User: The target is a helix-turn-helix domain protein from Actinomycetes.

Target sequence: MPSGVTVVAGNLQRLRGERGLTLAALAARSGVAKGTISELERGRGNPTIETLFALAYALEATLADLVEEEQAPAIEVVRAAERPPITGRPLDARLLHRSRHPDMTVETYELFLHPGADHRAKAHRPGTREHMYVISGEVDTGPPEAPIRLEPGDYASFPADTSHVYRSRTDSRALLIMTVPKSALPH

Starting minibinder sequence: DYKDYLYRILKEYDDDFDNLKKLEKNLEDYMKKLGVKFNSDSDGESLIKLIRLILEVIYVARIIN

Computed backbone of the complex, before any changes:
Amino acid sequence: MPSGVTVVAGNLQRLRGERGLTLAALAARSGVAKGTISELERGRGNPTIETLFALAYALEATLADLVEEEQAPAIEVVRAAERPPITGRPLDARLLHRSRHPDMTVETYELFLHPGADHRAKAHRPGTREHMYVISGEVDTGPPEAPIRLEPGDYASFPADTSHVYRSRTDSRALLIMTVPKSALPH
Amino acid sequence: DYKDYLYRILKEYDDDFDNLKKLEKNLEDYMKKLGVKFNSDSDGESLIKLIRLILEVIYVARIIN
């Protein structure tokens, strides 16, 4: 698996190339020395947080665009013991995977709903969809005014760029996939 | 464990985890508040891992908050 510095190198090269910028032009735009950019693109150096932000800003990109892998055809394994859920109220969740595609990101979560959970999620970015597969228990999801009951083995897909709910009477587990379109505008 | 701590800290500063632009703008200040020092001797790999961890917490926060 590539190191984080190697990932940044590849992303930096790609983003700079997409914008038609030379090393000198990016250096001028960002205020980061040309030699520093060159070292980073070769997978070397110790970037500061300030350097990463300056490069992201100059490239009209996000920090996530610099530090996260593009989608790759590699096998990826997430072991349950290595990814404990983050505790929330009324549910816990863990991010299993986030993949970047040219026109969207695909995020896969495991949800753990506590008994009596009644969570109203706010609308996400336009065009966002969620897909739910219930592993155990039961989950009401979808529109708050007309939620759909899912039992183990059931699947539903619904818009998530509008208000939506996750409700459960008992301990429930579900797989949640969120597809988030990329905006034409920078953040 | 550490992700739970990060989530609590992020909630103290922001209540809208879908506003990634705002969250990223604050990220540098947040990392400085955590007492993390990054100098020429620092491991850039460790910085990138920390950034990825904070981003992961932000992504999960969109679901659970």

Advisor: All structures and binding effects here are computed estimates, which would take experiments to confirm.

User: What does N65I do at the binder's C-terminus?

Advisor: Computed binding goes down, so the starting design remains the parent. Asn and Ile both only graze the target's His119. Elsewhere, the binder's Glu56 loses its salt bridge to target Arg83, and its Ile64 loses contact with target Asp92. The cost may lie in these indirect changes.

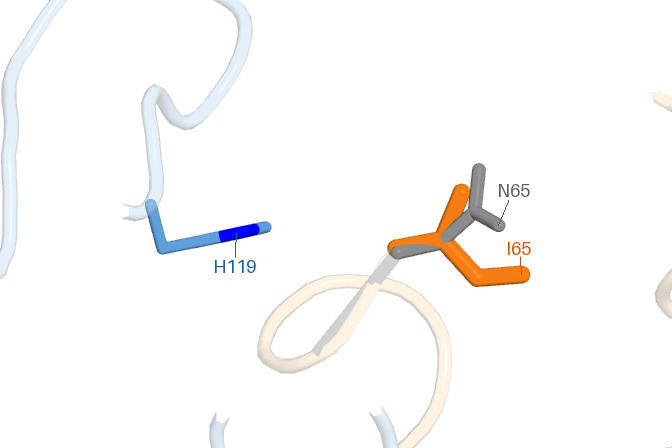
N65I beside target His119, with the old side chain in gray, the new one in orange and target residues in blue. These views use one predicted model apiece and draw its polar contacts as dashes; the text follows the consensus of the predictions, so the two can differ.

User: What about S42T, in the loop before the binder's third helix?

Advisor: It is predicted to be neutral and is not kept. The backbone of Ser42 hydrogen-bonds to the target's Asn46, whereas Thr only brushes that residue, suggesting that this bond is dispensable.

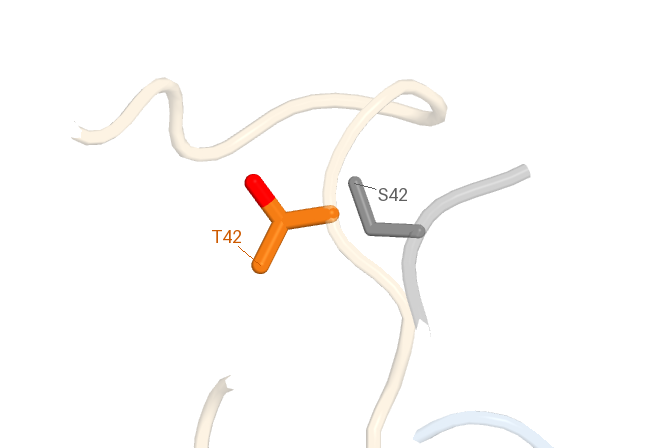
S42T, with no target residue near enough to be drawn.

User: And D4H, in the first helix?

Advisor: Predicted binding is essentially unchanged, and Asp stays. His preserves Asp4's hydrogen bonds to the target's Thr87, including its backbone, and adds packing against Ile86 and Thr87. Either polar side chain appears to serve.

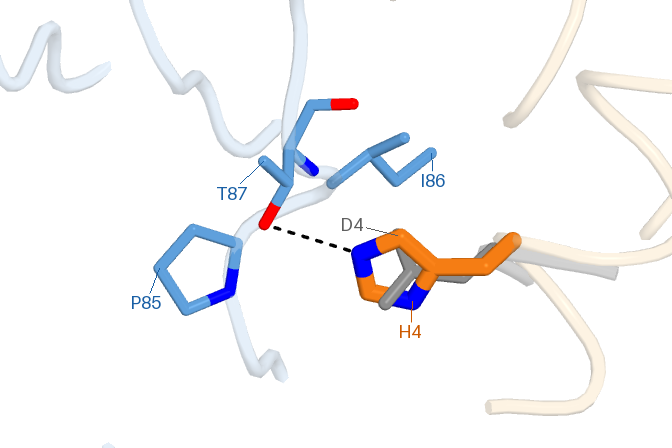
D4H with target Pro85, Ile86 and Thr87.

User: How does L20M fare in the second helix?

Advisor: It is predicted to be tolerated, with no gain, so the parent stands. Neither hydrophobic side chain makes lasting contact with the target. The binder's Glu24 stops packing against target Thr62, at no evident cost.

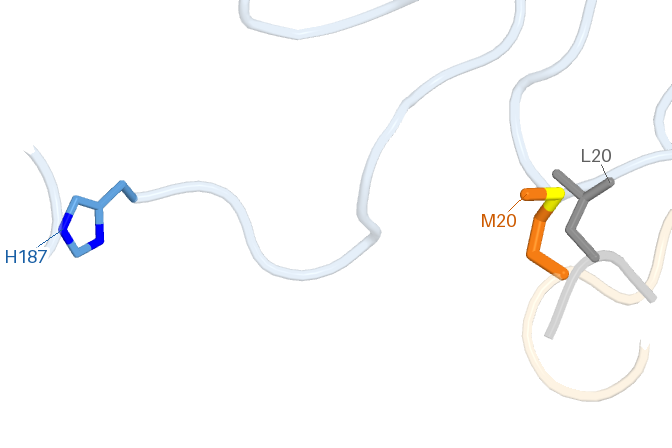
L20M with target His187.

User: What happens with Y59R, in the third helix?

Advisor: This variant is more likely to bind, by the model, and becomes the parent. Tyr59 hydrogen-bonds to the target's Glu68 and Arg98 and packs against both, as well as Leu95. Arg instead forms salt bridges with target Glu68 and Glu107, while retaining the packing on Arg98 and a backbone hydrogen bond to Tyr109. The acidic partners plausibly outweigh the repulsion from Arg98.

The binder also shifts on the target. Its Lys3 leaves Ile86 and the like-charged Arg83, and its Asp4 lets go of the Thr87 backbone. Its Tyr5 now rests on target Ile49, while its Arg8 pairs with Glu50 and lies against Phe53. The benefit may therefore extend well beyond the substituted residue.

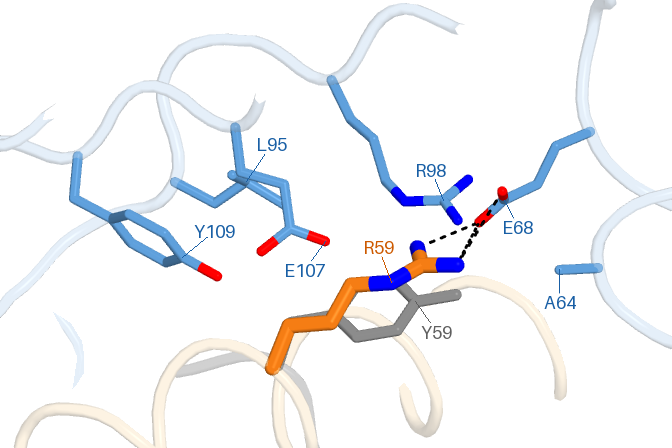
Y59R with target Ala64, Glu68, Leu95, Arg98, Glu107 and Tyr109.

User: With Arg59 in place, what does E12S do in the first helix?

Advisor: Computed binding holds about level, and Glu is retained. Both side chains pack against the target's Phe53, a contact that does not seem to need a negative charge.

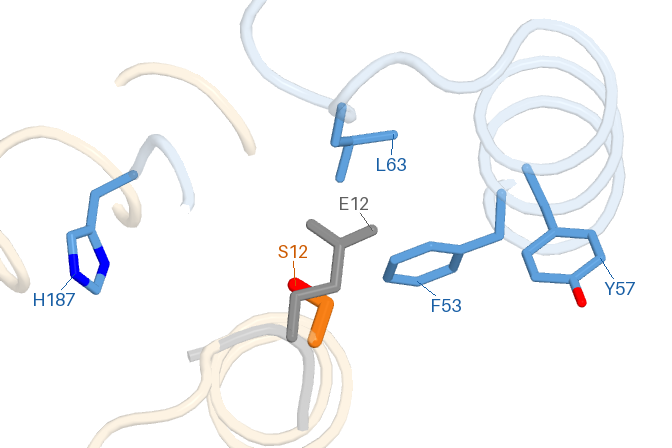
E12S with target Phe53, Tyr57, Leu63 and His187.

User: How about K33L, in the second helix?

Advisor: The substitution is predicted to be neutral and is not adopted. Lys33 packs on the target's Pro84 and hydrogen-bonds to Thr87 and the Pro85 backbone. Leu keeps only the packing, but the binder's Tyr30 gains a hydrogen bond to the backbone of target Pro84, which may compensate.

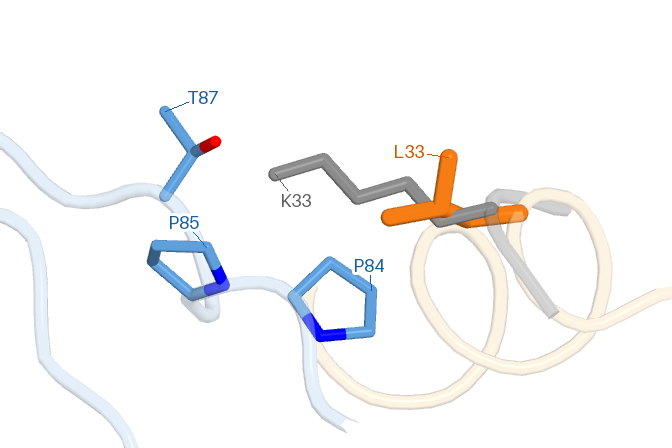
K33L with target Pro84, Pro85 and Thr87.

User: What is the effect of E45L, near the start of the third helix?

Advisor: Predicted binding is weaker, so Glu45 stays. It nestles against the target's Ser3, Gly4 and Val5 and hydrogen-bonds to the backbone of the latter two. A carboxylate suits the exposed amide groups at the beginning of a helix. Leu cannot accept those bonds and makes no persistent target contact, which probably explains the decline.

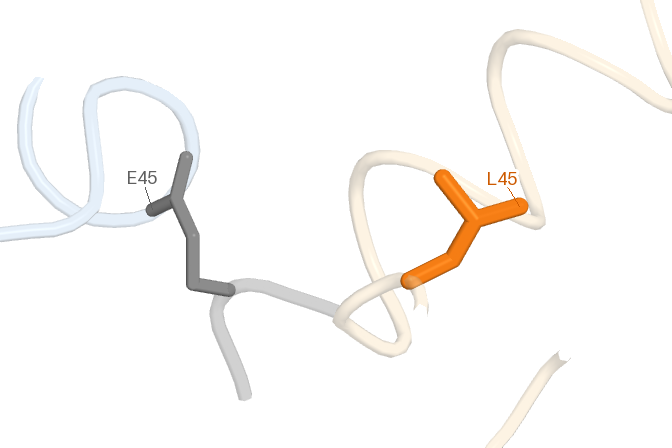
E45L, with the old binder laid onto the new pose and no target residue close enough to draw.

User: And I63Y, toward the other end of that helix?

Advisor: It is predicted to be tolerated without being advantageous, so Ile remains. Ile63 packs on the target's Tyr109 and Leu176. Tyr keeps these, reaches Leu111, Glu130 and Tyr166, and hydrogen-bonds to Glu130. The backbone bond to target His119 passes from binder position 63 to Arg62. There is evidently room for a ring, but the extra contacts bring no computed reward.

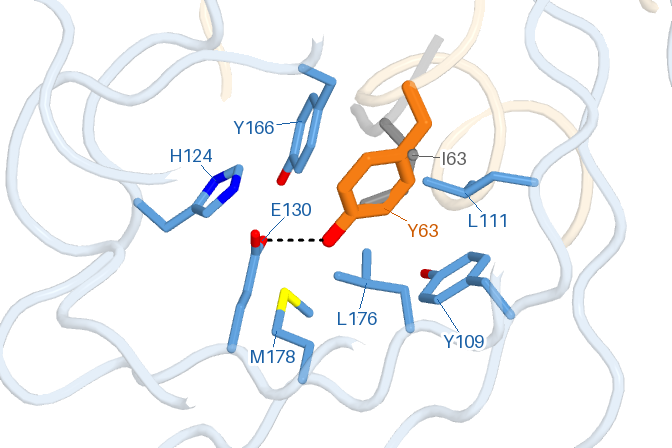
I63Y with target Tyr109, Leu111, His124, Glu130, Tyr166, Leu176 and Met178.

User: What does L55V do in the middle of the third helix?

Advisor: It is predicted to be beneficial, and the new parent carries both Val55 and Arg59. Leu and Val each pack against the target's Ala64, while the binder's Glu12 comes away from target Phe53. A shorter side chain may let the helix sit more comfortably, but the contacts do not establish a reason.

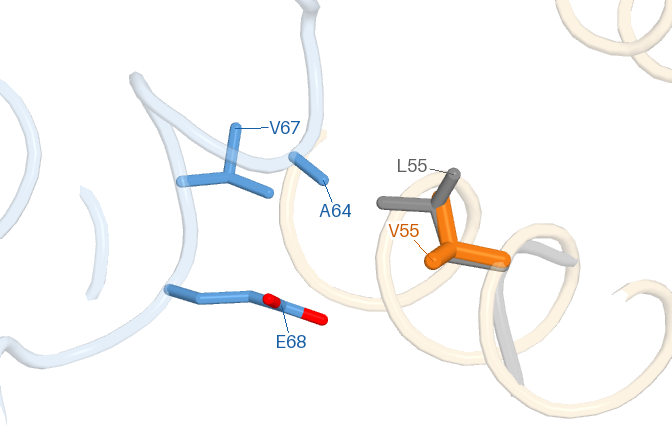
L55V with target Ala64, Val67 and Glu68.

User: What about I48G, in the same helix?

Advisor: Computed binding goes down sharply, and the variant is dropped. Ile48 covers a hydrophobic patch formed by the target's Gly4, Val5, Val8 and Val67. Gly barely reaches Val67, and the binder's Glu45 also loses its packing on target Gly4 and Val5. Removing the side chain probably leaves a cavity, and glycine's flexibility may loosen the helix too.

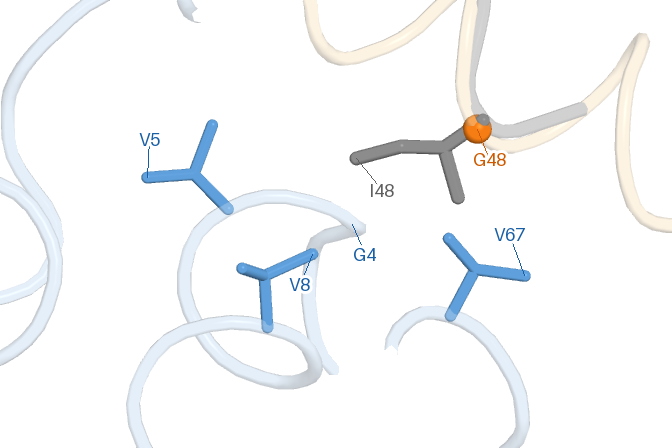
I48G with target Gly4, Val5, Val8 and Val67.

User: How does D16E fare, in the loop between the first two helices?

Advisor: This variant is far less likely to bind, by the model, so Asp stays. Asp16 holds the target's Lys122 through a salt bridge and a hydrogen bond from its own backbone. Glu has the same charge and just one more methylene, yet hardly touches Lys122.

The binder also moves, regaining features of the starting arrangement. Its Tyr5 and Arg8 leave target Ile49, Glu50 and Phe53, and its Lys3 returns to the vicinity of target Arg83. Asp's precise reach, or the loop shape it supports, seems to matter.

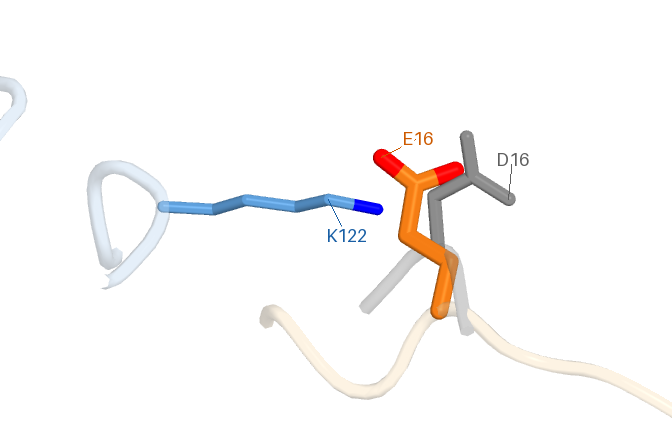
D16E with target Lys122.

User: What happens with R8V, in the first helix?

Advisor: It is predicted to be deleterious and is set aside. Arg8 forms a salt bridge with the target's Glu50 and packs on Phe53, whereas the short, uncharged Val engages neither. The binder's Ile51 also loses contact with target Leu63. This site appears to favor a long, positive side chain.

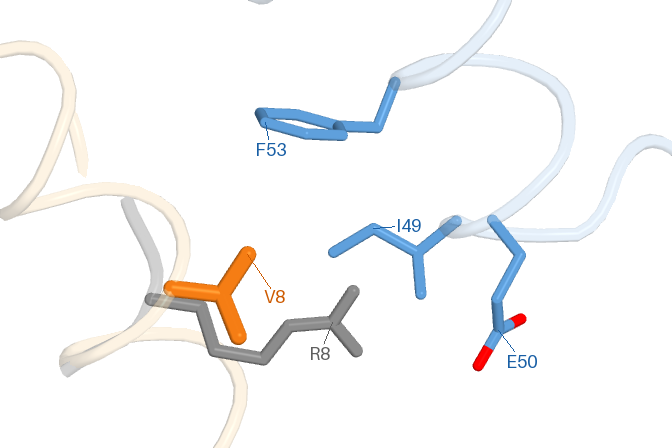
R8V with target Ile49, Glu50 and Phe53.

User: And R59Q, in the third helix?

Advisor: Predicted binding is much weaker, and Arg is retained. Gln still packs against the target's Arg98 and keeps the backbone bond to Tyr109, but the salt bridge to Glu68 disappears. Relief from the repulsion with Arg98 does not make up for it. Since Arg also outperforms Tyr, positive charge is probably the valuable feature here.

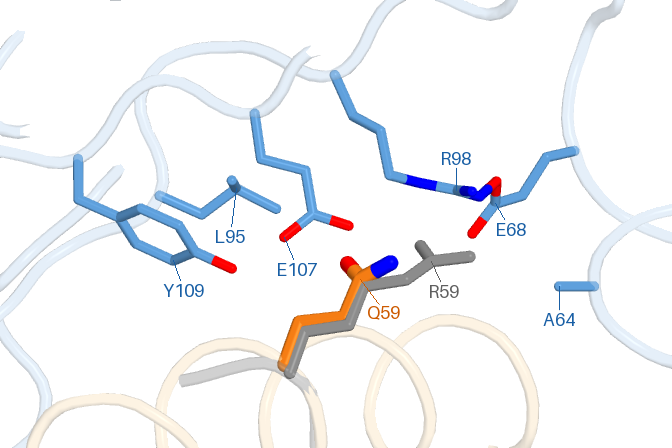
R59Q with target Ala64, Glu68, Leu95, Arg98, Glu107 and Tyr109.

User: What does D43S do, just before the third helix?

Advisor: Computed binding scarcely moves, and the parent is unchanged. Asp and Ser both only skim the target's Asn46, so the charge seems to contribute little.

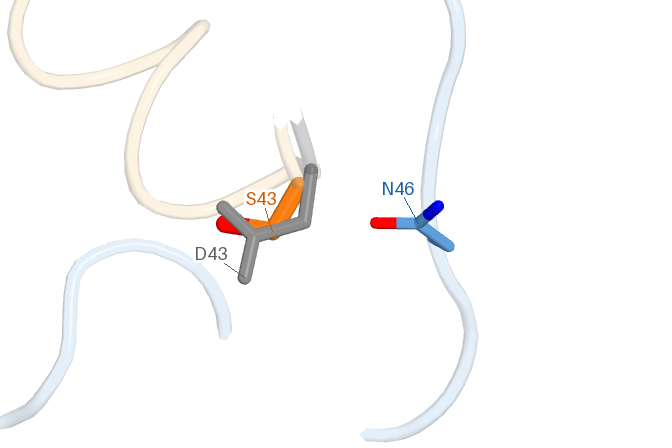
D43S with target Asn46.

User: How about E12L, in the first helix?

Advisor: It is predicted to be strongly damaging, so Glu stays. In this parent, Glu12 packs against the target's Thr62 and Leu63 and hydrogen-bonds to the Leu63 backbone. Leu packs on target Phe53 and Leu63 but cannot form that bond. Salt bridges also vanish between binder Asp14 and target Arg125, and between binder Arg62 and target Glu107.

Ser is tolerated in the earlier parent, where Glu12 lacks this hydrogen bond. The difference could reflect either that change of context or a preference for polar residues.

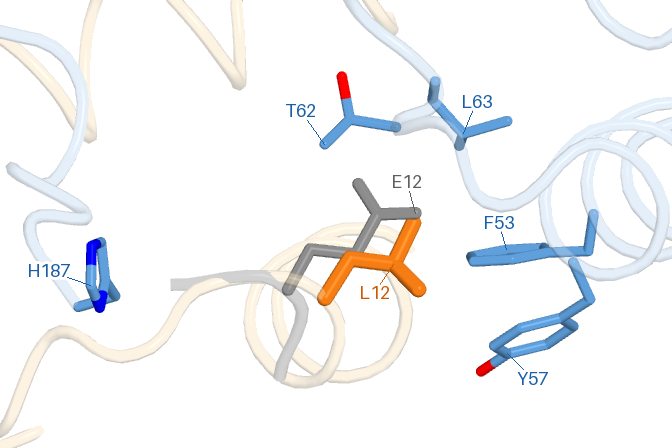
E12L with target Phe53, Tyr57, Thr62, Leu63 and His187.

User: What is the effect of N26R, in the second helix?

Advisor: The variant is about as likely to bind as the parent, by the model, and is not carried forward. Asn and Arg both pack on the target's Ile86 and hydrogen-bond to the Thr87 backbone. Arg seems to fill the same role, and minor packing changes elsewhere have no clear net effect.

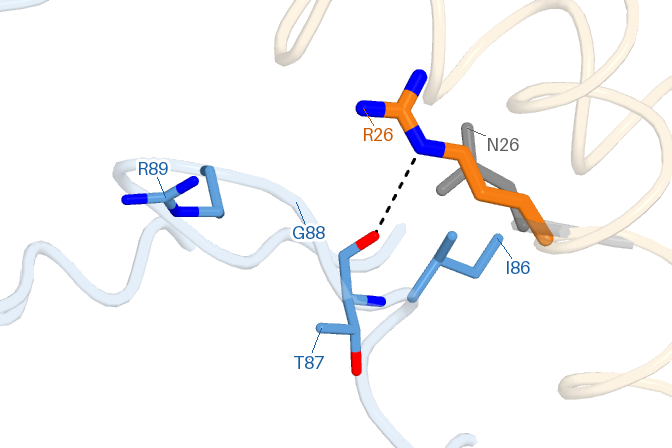
N26R with target Ile86, Thr87, Gly88 and Arg89.

User: And D16I, in the loop after the first helix?

Advisor: Computed binding drops steeply, so Asp is kept. Ile loses the salt bridge and backbone bond to the target's Lys122 and finds no stable partner. The binder shifts as it does with Glu, pulling its Tyr5 and Arg8 off the target. With an acidic and a hydrophobic replacement both faring poorly, Asp's combination of charge and geometry appears important.

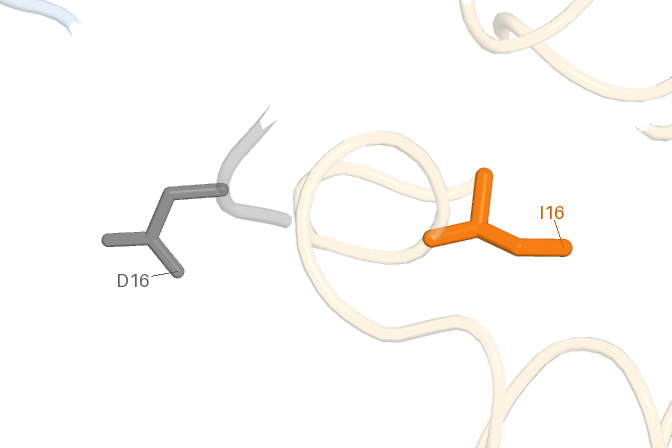
D16I, with the old binder laid onto the new pose and no target residue within drawing range.

User: Which design is best overall, and what does this target want from a binder?

Advisor: The best design carries Y59R and L55V. Its predicted binding is much stronger than the starting design's, and its interface is modelled with confidence.

Final sequence: DYKDYLYRILKEYDDDFDNLKKLEKNLEDYMKKLGVKFNSDSDGESLIKLIRLIVEVIRVARIIN

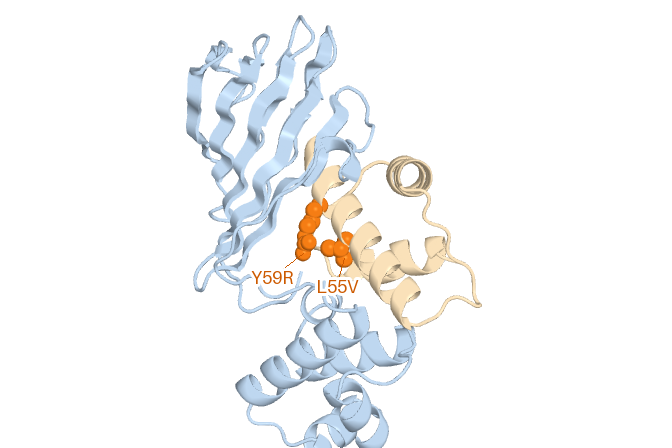
The whole final complex, with the target in pale blue, the binder in pale orange and the side chains that differ from the start as orange spheres.

The predictions favor a hydrophobic face on the binder's third helix. Ile48 covers the target's Val5, Val8 and Val67, and Val is preferred to Leu at position 55, against target Ala64. Binder Val60, Ile63 and Ile64 extend this face across target Ile86, Ala93, Tyr109 and Leu176, though only position 63 is varied among them.

Around that face, the predictions favor well-placed charges: binder Arg59 for target Glu68, Arg8 for Glu50, and the short Asp16 for Lys122. Binder Glu45 and Glu12 supply hydrogen bonds to the target's backbone. Binder positions 4, 20, 26, 33, 42, 43 and 63 accept the substitutions tried, without gain.

The changes to avoid, by the model, are stripping the side chain from position 48, removing the positive charge at 8 or 59, replacing Asp16 even with Glu, and putting hydrophobic residues in place of Glu12, Glu45 or Asn65.